# Designing a minibinder for an Hsp90 ATPase activator homologue

The target is a protein from the Bacteroidota/Chlorobiota group containing an activator of Hsp90 ATPase homologue 1/2-like C-terminal domain. The sequence used may be just one domain of it.

Target sequence: MIQVIFYKPIDKTMQTVTHTLHVKASSATVFTKFVNELNEWWPKAYTWSQDTLAEIRIDAQKDGLCTEIGPYGFRCDWGRVTEITPYESLGLKWQISPKREPIPDPTKASDIRMSFEQEGEVTKISLEHYNFELHGEEGDNYCQMMASEYGWPYIFNCFKTYCES

Starting minibinder, 87 residues: MSLKEEVIKLLEELFKENPEIDEEVRKQLLERARKDDEAFELPPDASDEEIYEAAKRLVENHTGGTNIQILTVLVMNKMRKVLRKRR

Predicted structure:
């Protein structure tokens, strides 16, 4: 408790999550699996619908919606594609609040930028998740949570395992 | 353990797992669960639809900042898990 409180004021300068991983596959394969096969690799525990998830998807075009579909008409849009260059890059609005609720207004949401760079037989994926201040006063804590071993590192390990299985 | 007692226990687990759920919402849901004996007359082999309607009934008309649709799905999943163990 005391260490967490003391540590938080010092870490308030953290405003961007960065994460890098290497996947043994071509950038075309890695990008396609990331964008088009989200339903196969995204961890169900990291959804509202969890065990009753029907679908999670990215509409892979500029301004396309990122959507979760659950039981009995449940639908929440969790993001929006801001940029896409096939096999090379993807930009998204991250429209999930610190309270785990959808953010209808993308101007009040954080941003994700991803790059996919082929280096021989391996693809280097780079993630930046930034503009957490747009989530309000809880933005610093949200950023720290997404940077933690339970955030993006965990999610991308699920993806790497999927690509290399 | 009665179904009512199991539902109260699952709500307490849900609130522990989801600390972002507003405290007023927590109080309202627990109060409803304690007072409404007929809301939980679900057989062990209740369909997913019957479980959904029970969850929706428990969650509806609460006050607070928590999204009703999201809360309904969270409660449904907990109820479903409890009932599947009793089959």
């Amino acid at each position: 408790m005391i260490q967490v409180i003391f540590y938080k004021p010092i870490d308030k300068t953290m405003q961007t999550v960065t994460h890098t991983l290497h996947v043994k596959a071509s950038s075309a394969t890695v990008f396609t699996k990331f964008v088009n096969e989200l339903n196969e690799w995204w961890p169900k525990a990291y959804t509202w619908s969890q065990d009753t998830l029907a679908e999670i998807r990215i509409d892979a075009q500029k301004d396309g919606l990122c959507t979760e579909i659950g039981p009995y008409g449940f639908r929440c849009d969790w993001g929006r594609v801001t940029e896409i260059t096939p096999y090379e890059s993807l930009g998204l609005k991250w429209q999930i609040s610190p309270k785990r609720e959808p953010i209808p207004d993308p101007t009040k949401a954080s941003d994700i930028r991803m790059s996919f760079e082929q280096e021989g037989e391996v693809t280097k994926i780079s993630l930046e998740h930034y503009n957490f201040e747009l989530h309000g006063e809880e933005g610093d804590n949200y950023c720290q949570m997404m940077a933690s071993e339970y955030g993006w590192p965990y999610i991308f390990n699920c993806f790497k395992t999927y690509c290399e299985s | 353990m009665s179904l009512k007692e199991e539902v109260i226990k699952l709500l307490e687990e849900l609130f522990k797992e989801n600390p972002e759920i507003d405290e007023e919402v927590r109080k309202q849901l627990l109060e409803r669960a304690r007072k409404d004996d007929e809301a939980f007359e679900l057989p062990p082999d209740a369909s997913d639809e019957e479980i959904y309607e029970a969850a929706k009934r428990l969650v509806e008309n609460h006050t607070g900042g928590t999204n009703i649709q999201i809360l309904t799905v969270l409660v449904m999943n907990k109820m479903r898990k409890v009932l599947r163990k009793r089959r």

The target site combines strand residues within Pro71 to Cys76 with loop residues around Trp48, Tyr72 and Arg100. All structures and binding effects here are computed predictions, not experimental measurements. Each step makes one or more swaps in the binder and compares the result with the parent sequence, the best design so far.

## Step 1. E49D and Y52D

Problem: What do E49D and Y52D, both in helix 3, do to the starting binder?

Solution: Predicted binding is reduced. One acidic side chain shortens and an aromatic ring gives way to a charge, but neither design docks reliably, so contacts cannot explain the loss. The parent stays.

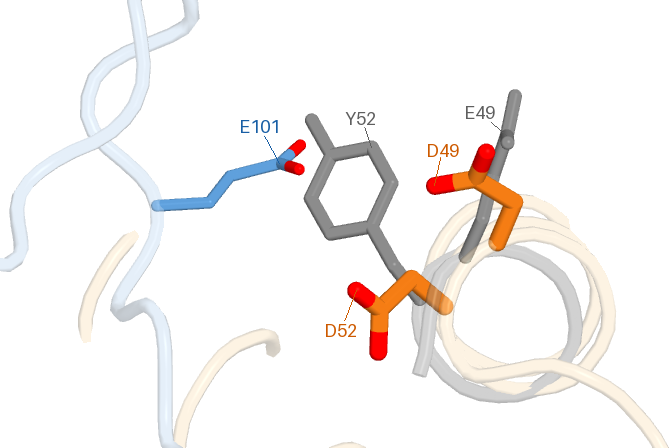
E49D and Y52D with target Glu101, the old binder overlaid on the new pose; old side chains are gray, new ones orange and target residues blue. Here and below, any dashes link polar atoms that lie close in one sampled model; the discussion ignores those that don't recur across predictions.

## Step 2. D48I and V73A

Problem: How does the binder fare with D48I in helix 3 and V73A in helix 4?

Solution: It is a poorer predicted binder, and both swaps are dropped. One removes a charge and the other trims a hydrophobic side chain. With docking still uncertain, the cause is unclear.

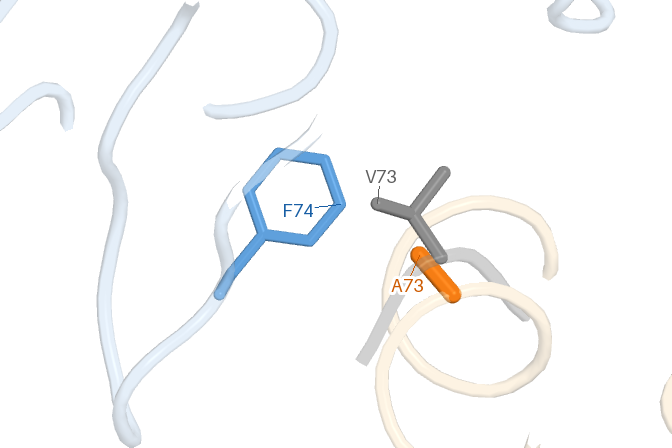
V73A with target Phe74, the old binder overlaid on the new pose.

## Step 3. I70V

Problem: Does I70V, which removes one carbon from a helix 4 side chain, matter?

Solution: Predicted binding is essentially unchanged, and the parent keeps isoleucine. Neither version has a dependable pose, so this says little about what an interface would need here.

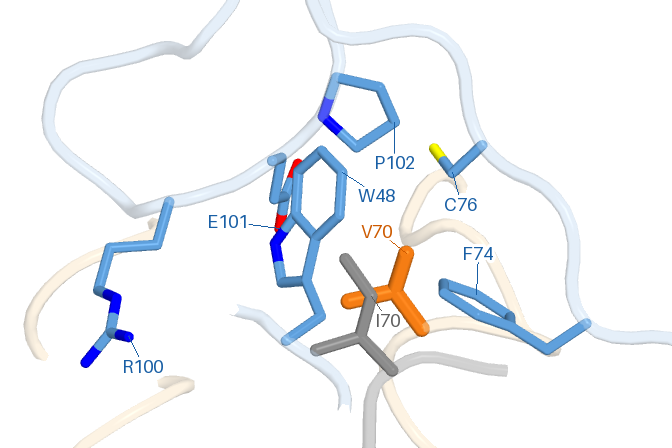
I70V with target Trp48, Phe74 and Pro102.

## Step 4. Y52L and I70V

Problem: What if Y52L in helix 3 accompanies I70V?

Solution: The pair reduces predicted binding and is discarded. Since I70V alone made little difference, Y52L is the likelier cause, though there is no trustworthy interface to show why.

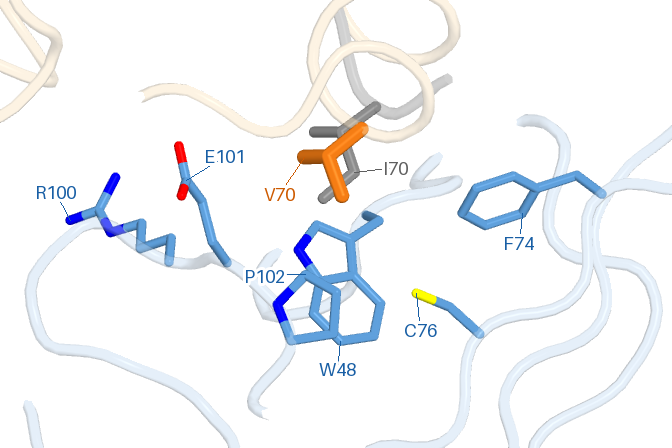
I70V, from the paired swap, with target Trp48, Phe74 and Pro102.

## Step 5. Y52I and M76E

Problem: What follows from Y52I in helix 3 with M76E in helix 4?

Solution: A poorer predicted binder results, so the starting sequence remains the parent. A branched side chain replaces a ring and a charge replaces a nonpolar group, but docking remains too uncertain to interpret either.

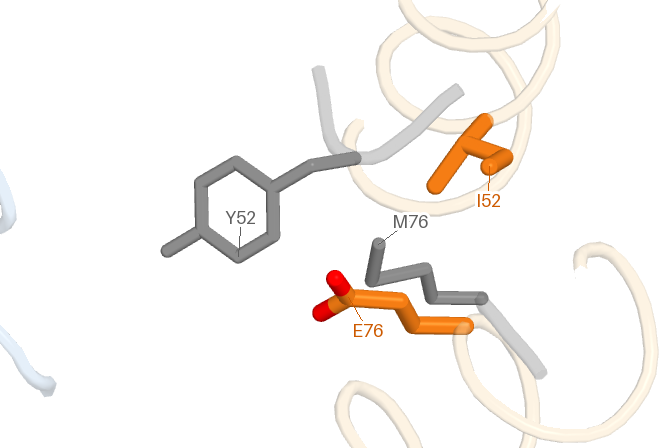
M76E and Y52I, the old binder overlaid on the new pose, with no target residue near enough to draw.

## Step 6. L10A and M76F

Problem: What is the effect of L10A in helix 1 together with M76F?

Solution: Predicted binding is greatly improved, and both swaps are carried forward. The binder now takes a defined pose, with its Phe76 resting against target Thr52 and Pro71. A flat ring plausibly suits the threonine methyl and proline ring. Binder Ala10 makes no consistent contact, but could act through the fold, so the credit cannot be divided.

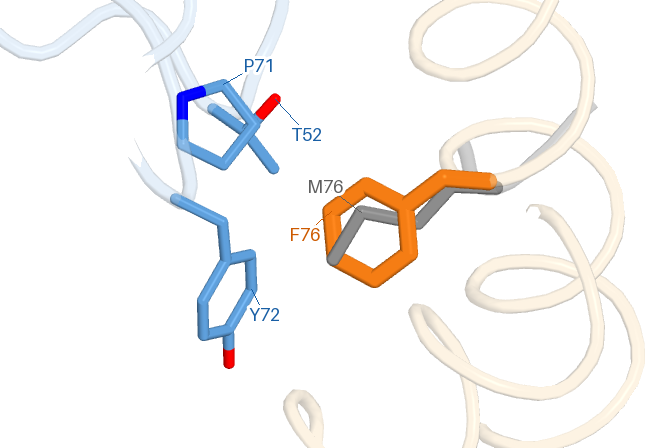
M76F with target Thr52, Pro71 and Tyr72.

## Step 7. N18W

Problem: How does N18W, in the loop after helix 1, affect the design?

Solution: It makes a better predicted binder and becomes the parent. Binder Asn18 hydrogen-bonds to target Arg100, whereas tryptophan lies against both Arg100 and target Trp48. An indole can pair with aromatic rings and with arginine, and this broader contact probably outweighs the lost bond.

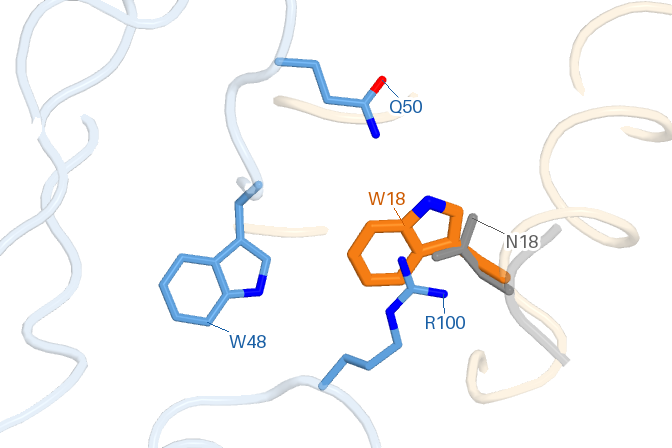
N18W with target Trp48, Gln50 and Arg100.

## Step 8. E17L and T66A

Problem: What happens with E17L in helix 1 and T66A in the loop before helix 4?

Solution: Predicted binding is sharply reduced, and the parent stays. Beforehand, binder Glu17 has a backbone hydrogen bond to target Arg100 and binder Thr66 grazes target Glu101. Afterwards, the binder has no reliable placement. Losing an acid near the arginine may hurt, but either swap could be responsible.

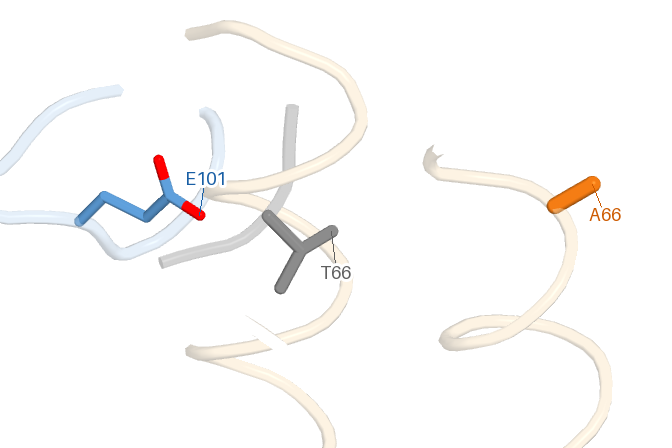
T66A with target Glu101, the variant overlaid on the earlier pose.

## Step 9. Y52G and H62F

Problem: What comes of Y52G in helix 3 with H62F in the following loop?

Solution: Predicted binding is improved, and both swaps join the parent. Binder Tyr52 leans on target Tyr72, which glycine only brushes. Binder Lys56 and Thr72 now meet that ring, and binder Gln69 gains a hydrogen bond to the backbone of target Arg75. Meanwhile, binder Glu49 loses its contacts with Tyr72, and binder Glu20 its packing against target Arg100.

Removing the side chain may let the helices reseat, which the aspartate, leucine and isoleucine tried earlier might not allow. Binder position 62 has no stable target contact before or after, but H62F could still contribute.

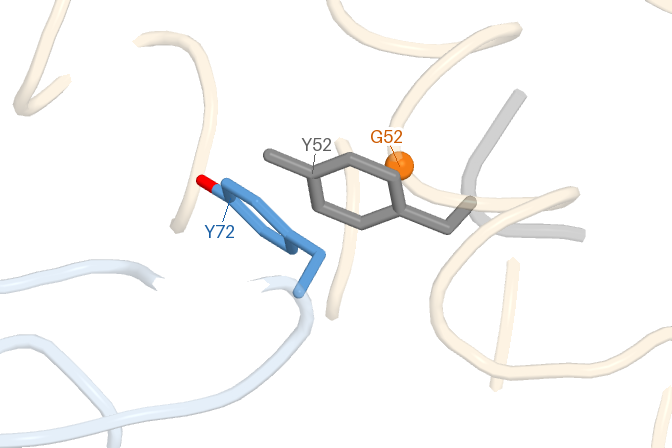
Y52G with target Tyr72.

## Step 10. E17L and I70V

Problem: How do E17L and I70V behave together in this parent?

Solution: The variant is a much poorer predicted binder and is set aside. Binder Leu17 hardly reaches target Arg100, and the backbone hydrogen bond is gone. Binder Ile70 touches target Trp48, Phe74 and Pro102, but valine misses Phe74. Binder Gln69 also loses its bond to target Arg75.

E17L appears in this decline and in step 8, making it suspect. However, the neutral I70V result came from an undocked design, so valine may also cost something here.

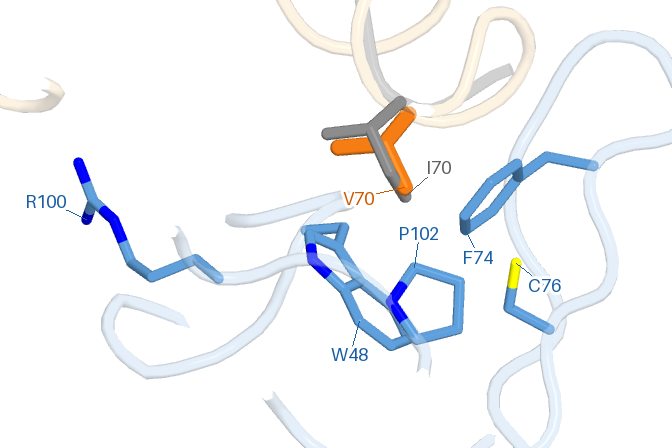
I70V with target Trp48, Phe74, Arg100 and Pro102.

## Step 11. G65S and V73N

Problem: What do G65S, in the loop before helix 4, and V73N change?

Solution: They greatly reduce predicted binding and are not kept. Binder Val73 nestles among target Trp48, Pro71, Tyr72 and Phe74. Asparagine still touches Phe74 but trades the other packing for hydrogen bonds to target Ser49 and the Trp48 backbone. Binder Gly65 skims target Glu101, while serine bonds to target Lys99.

Binder Glu53 gains a bond to Tyr72, but binder Thr72 and Phe76 leave that ring, and binder Glu17 loses its bond to target Arg100. New polar contacts seem a poor exchange for hydrophobic packing, although the swaps are not tested separately.

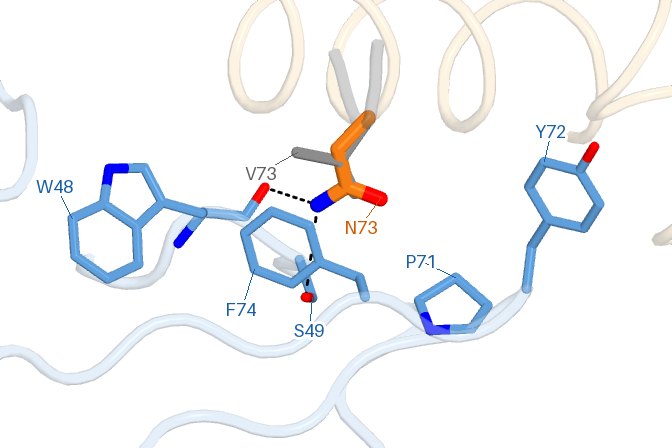
V73N with target Trp48, Ser49, Pro71, Tyr72 and Phe74.

## Step 12. W18E and V73W

Problem: What is the result of combining W18E with V73W?

Solution: Predicted binding is far weaker, so the parent is retained. The defined pose disappears. Glutamate cannot reproduce the ring contacts of binder Trp18 with target Trp48 and Arg100, and tryptophan may overfill the space binder Val73 occupies. Either could account for the loss.

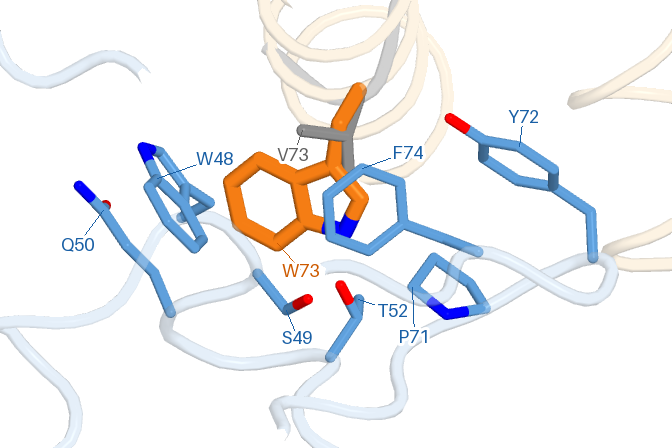
V73W with target Trp48, Pro71, Tyr72 and Phe74, the variant overlaid on the earlier pose.

## Step 13. I70F

Problem: What does I70F do on its own in helix 4?

Solution: It gives a much poorer predicted binder and is rejected. Isoleucine fits against target Trp48, Phe74 and Pro102, while the phenylalanine variant no longer docks convincingly. Both are hydrophobic, so size and shape are the likely problem.

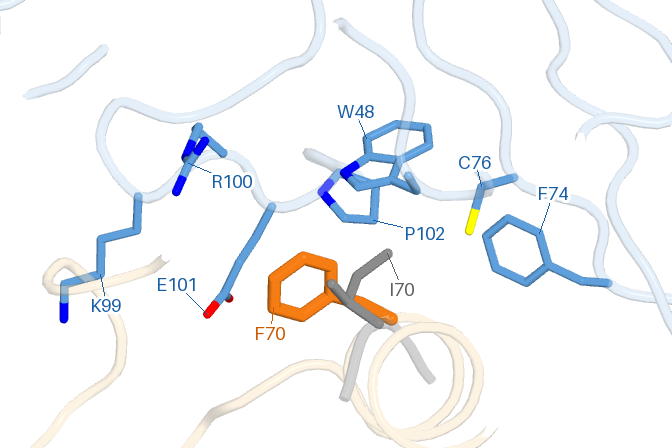
I70F with target Trp48, Phe74 and Pro102.

## Step 14. F76Q

Problem: How does the helix 4 swap F76Q compare with the parent?

Solution: Predicted binding is greatly reduced, and phenylalanine stays. Binder Phe76 covers target Thr52, Pro71 and Tyr72, but glutamine keeps only Tyr72. Along the helix, binder Gln69 loses its bond to target Arg75, binder Thr72 leaves Tyr72, and binder Val73 leaves target Trp48. The ring therefore seems to help seat the whole helix.

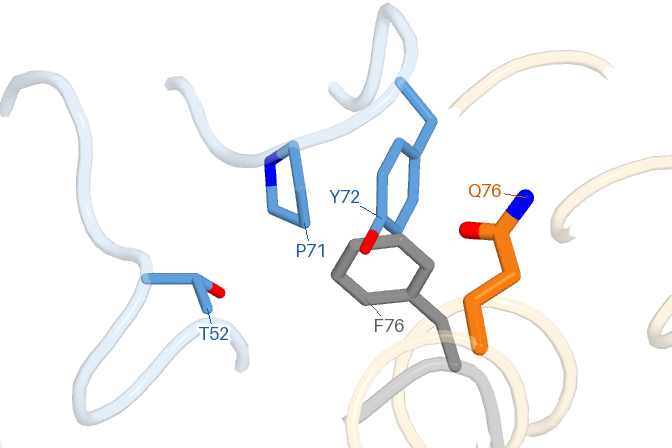
F76Q with target Thr52, Pro71 and Tyr72.

## Step 15. E20K and D48G

Problem: What happens with E20K in the loop after helix 1 and D48G in helix 3?

Solution: This is a far poorer predicted binder, and neither swap is adopted. Binder Glu20 forms a salt bridge with target Arg100. Lysine pairs with target Glu138 instead and still lies against target Lys99, putting positive charge beside a basic loop. Binder Asp48 lightly touches target Pro71 and Tyr72, glycine only the latter, and binder Thr72 and Val73 lose hold of Tyr72. Charge repulsion or a loosened helix 3 could be responsible.

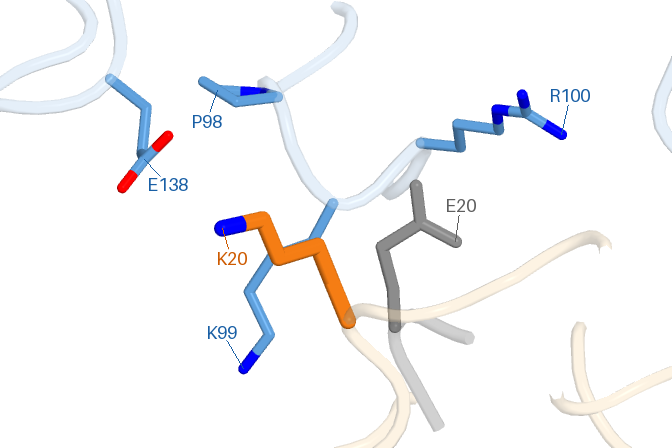
E20K with target Pro98, Lys99, Arg100 and Glu138.

## The best design

The step 9 design, carrying L10A, N18W, Y52G, H62F and M76F, is the best overall. It is a far better predicted binder than the start, with a confidently modelled interface.

Final sequence: MSLKEEVIKALEELFKEWPEIDEEVRKQLLERARKDDEAFELPPDASDEEIGEAAKRLVENFTGGTNIQILTVLVFNKMRKVLRKRR

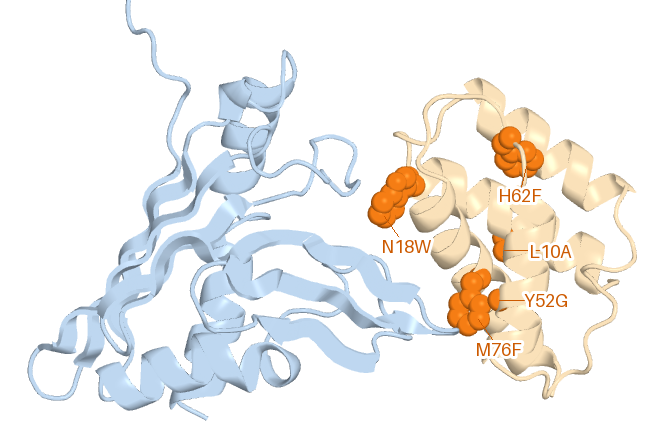
The final complex, target pale blue and binder pale orange, with side chains that differ from the start as orange spheres.

## What this target wants

The predictions favor a binder whose helix 4 fits closely against the target's Trp48, Pro71, Tyr72 and Phe74. That means isoleucine at binder position 70, a compact hydrophobic residue such as valine at 73, and an aromatic ring at 76. Binder Gln69 and Asn77 add hydrogen bonds alongside, to the target's Arg75 backbone and to its Ser49 backbone and Thr52, respectively.

Near target Arg100, the models favor tryptophan at binder position 18, flanked by glutamates at 17 and 20. Glycine at binder position 52 also fares well, with Phe62 present. Evidence for positions 17, 20, 52 and 73 comes only from paired swaps.

The clearest things to avoid in the binder are a bulky ring at 70 and a polar side chain at 76. Less certainly, the predictions disfavor a polar or oversized residue at 73 and the loss of acidic residues facing the target's Lys99 and Arg100.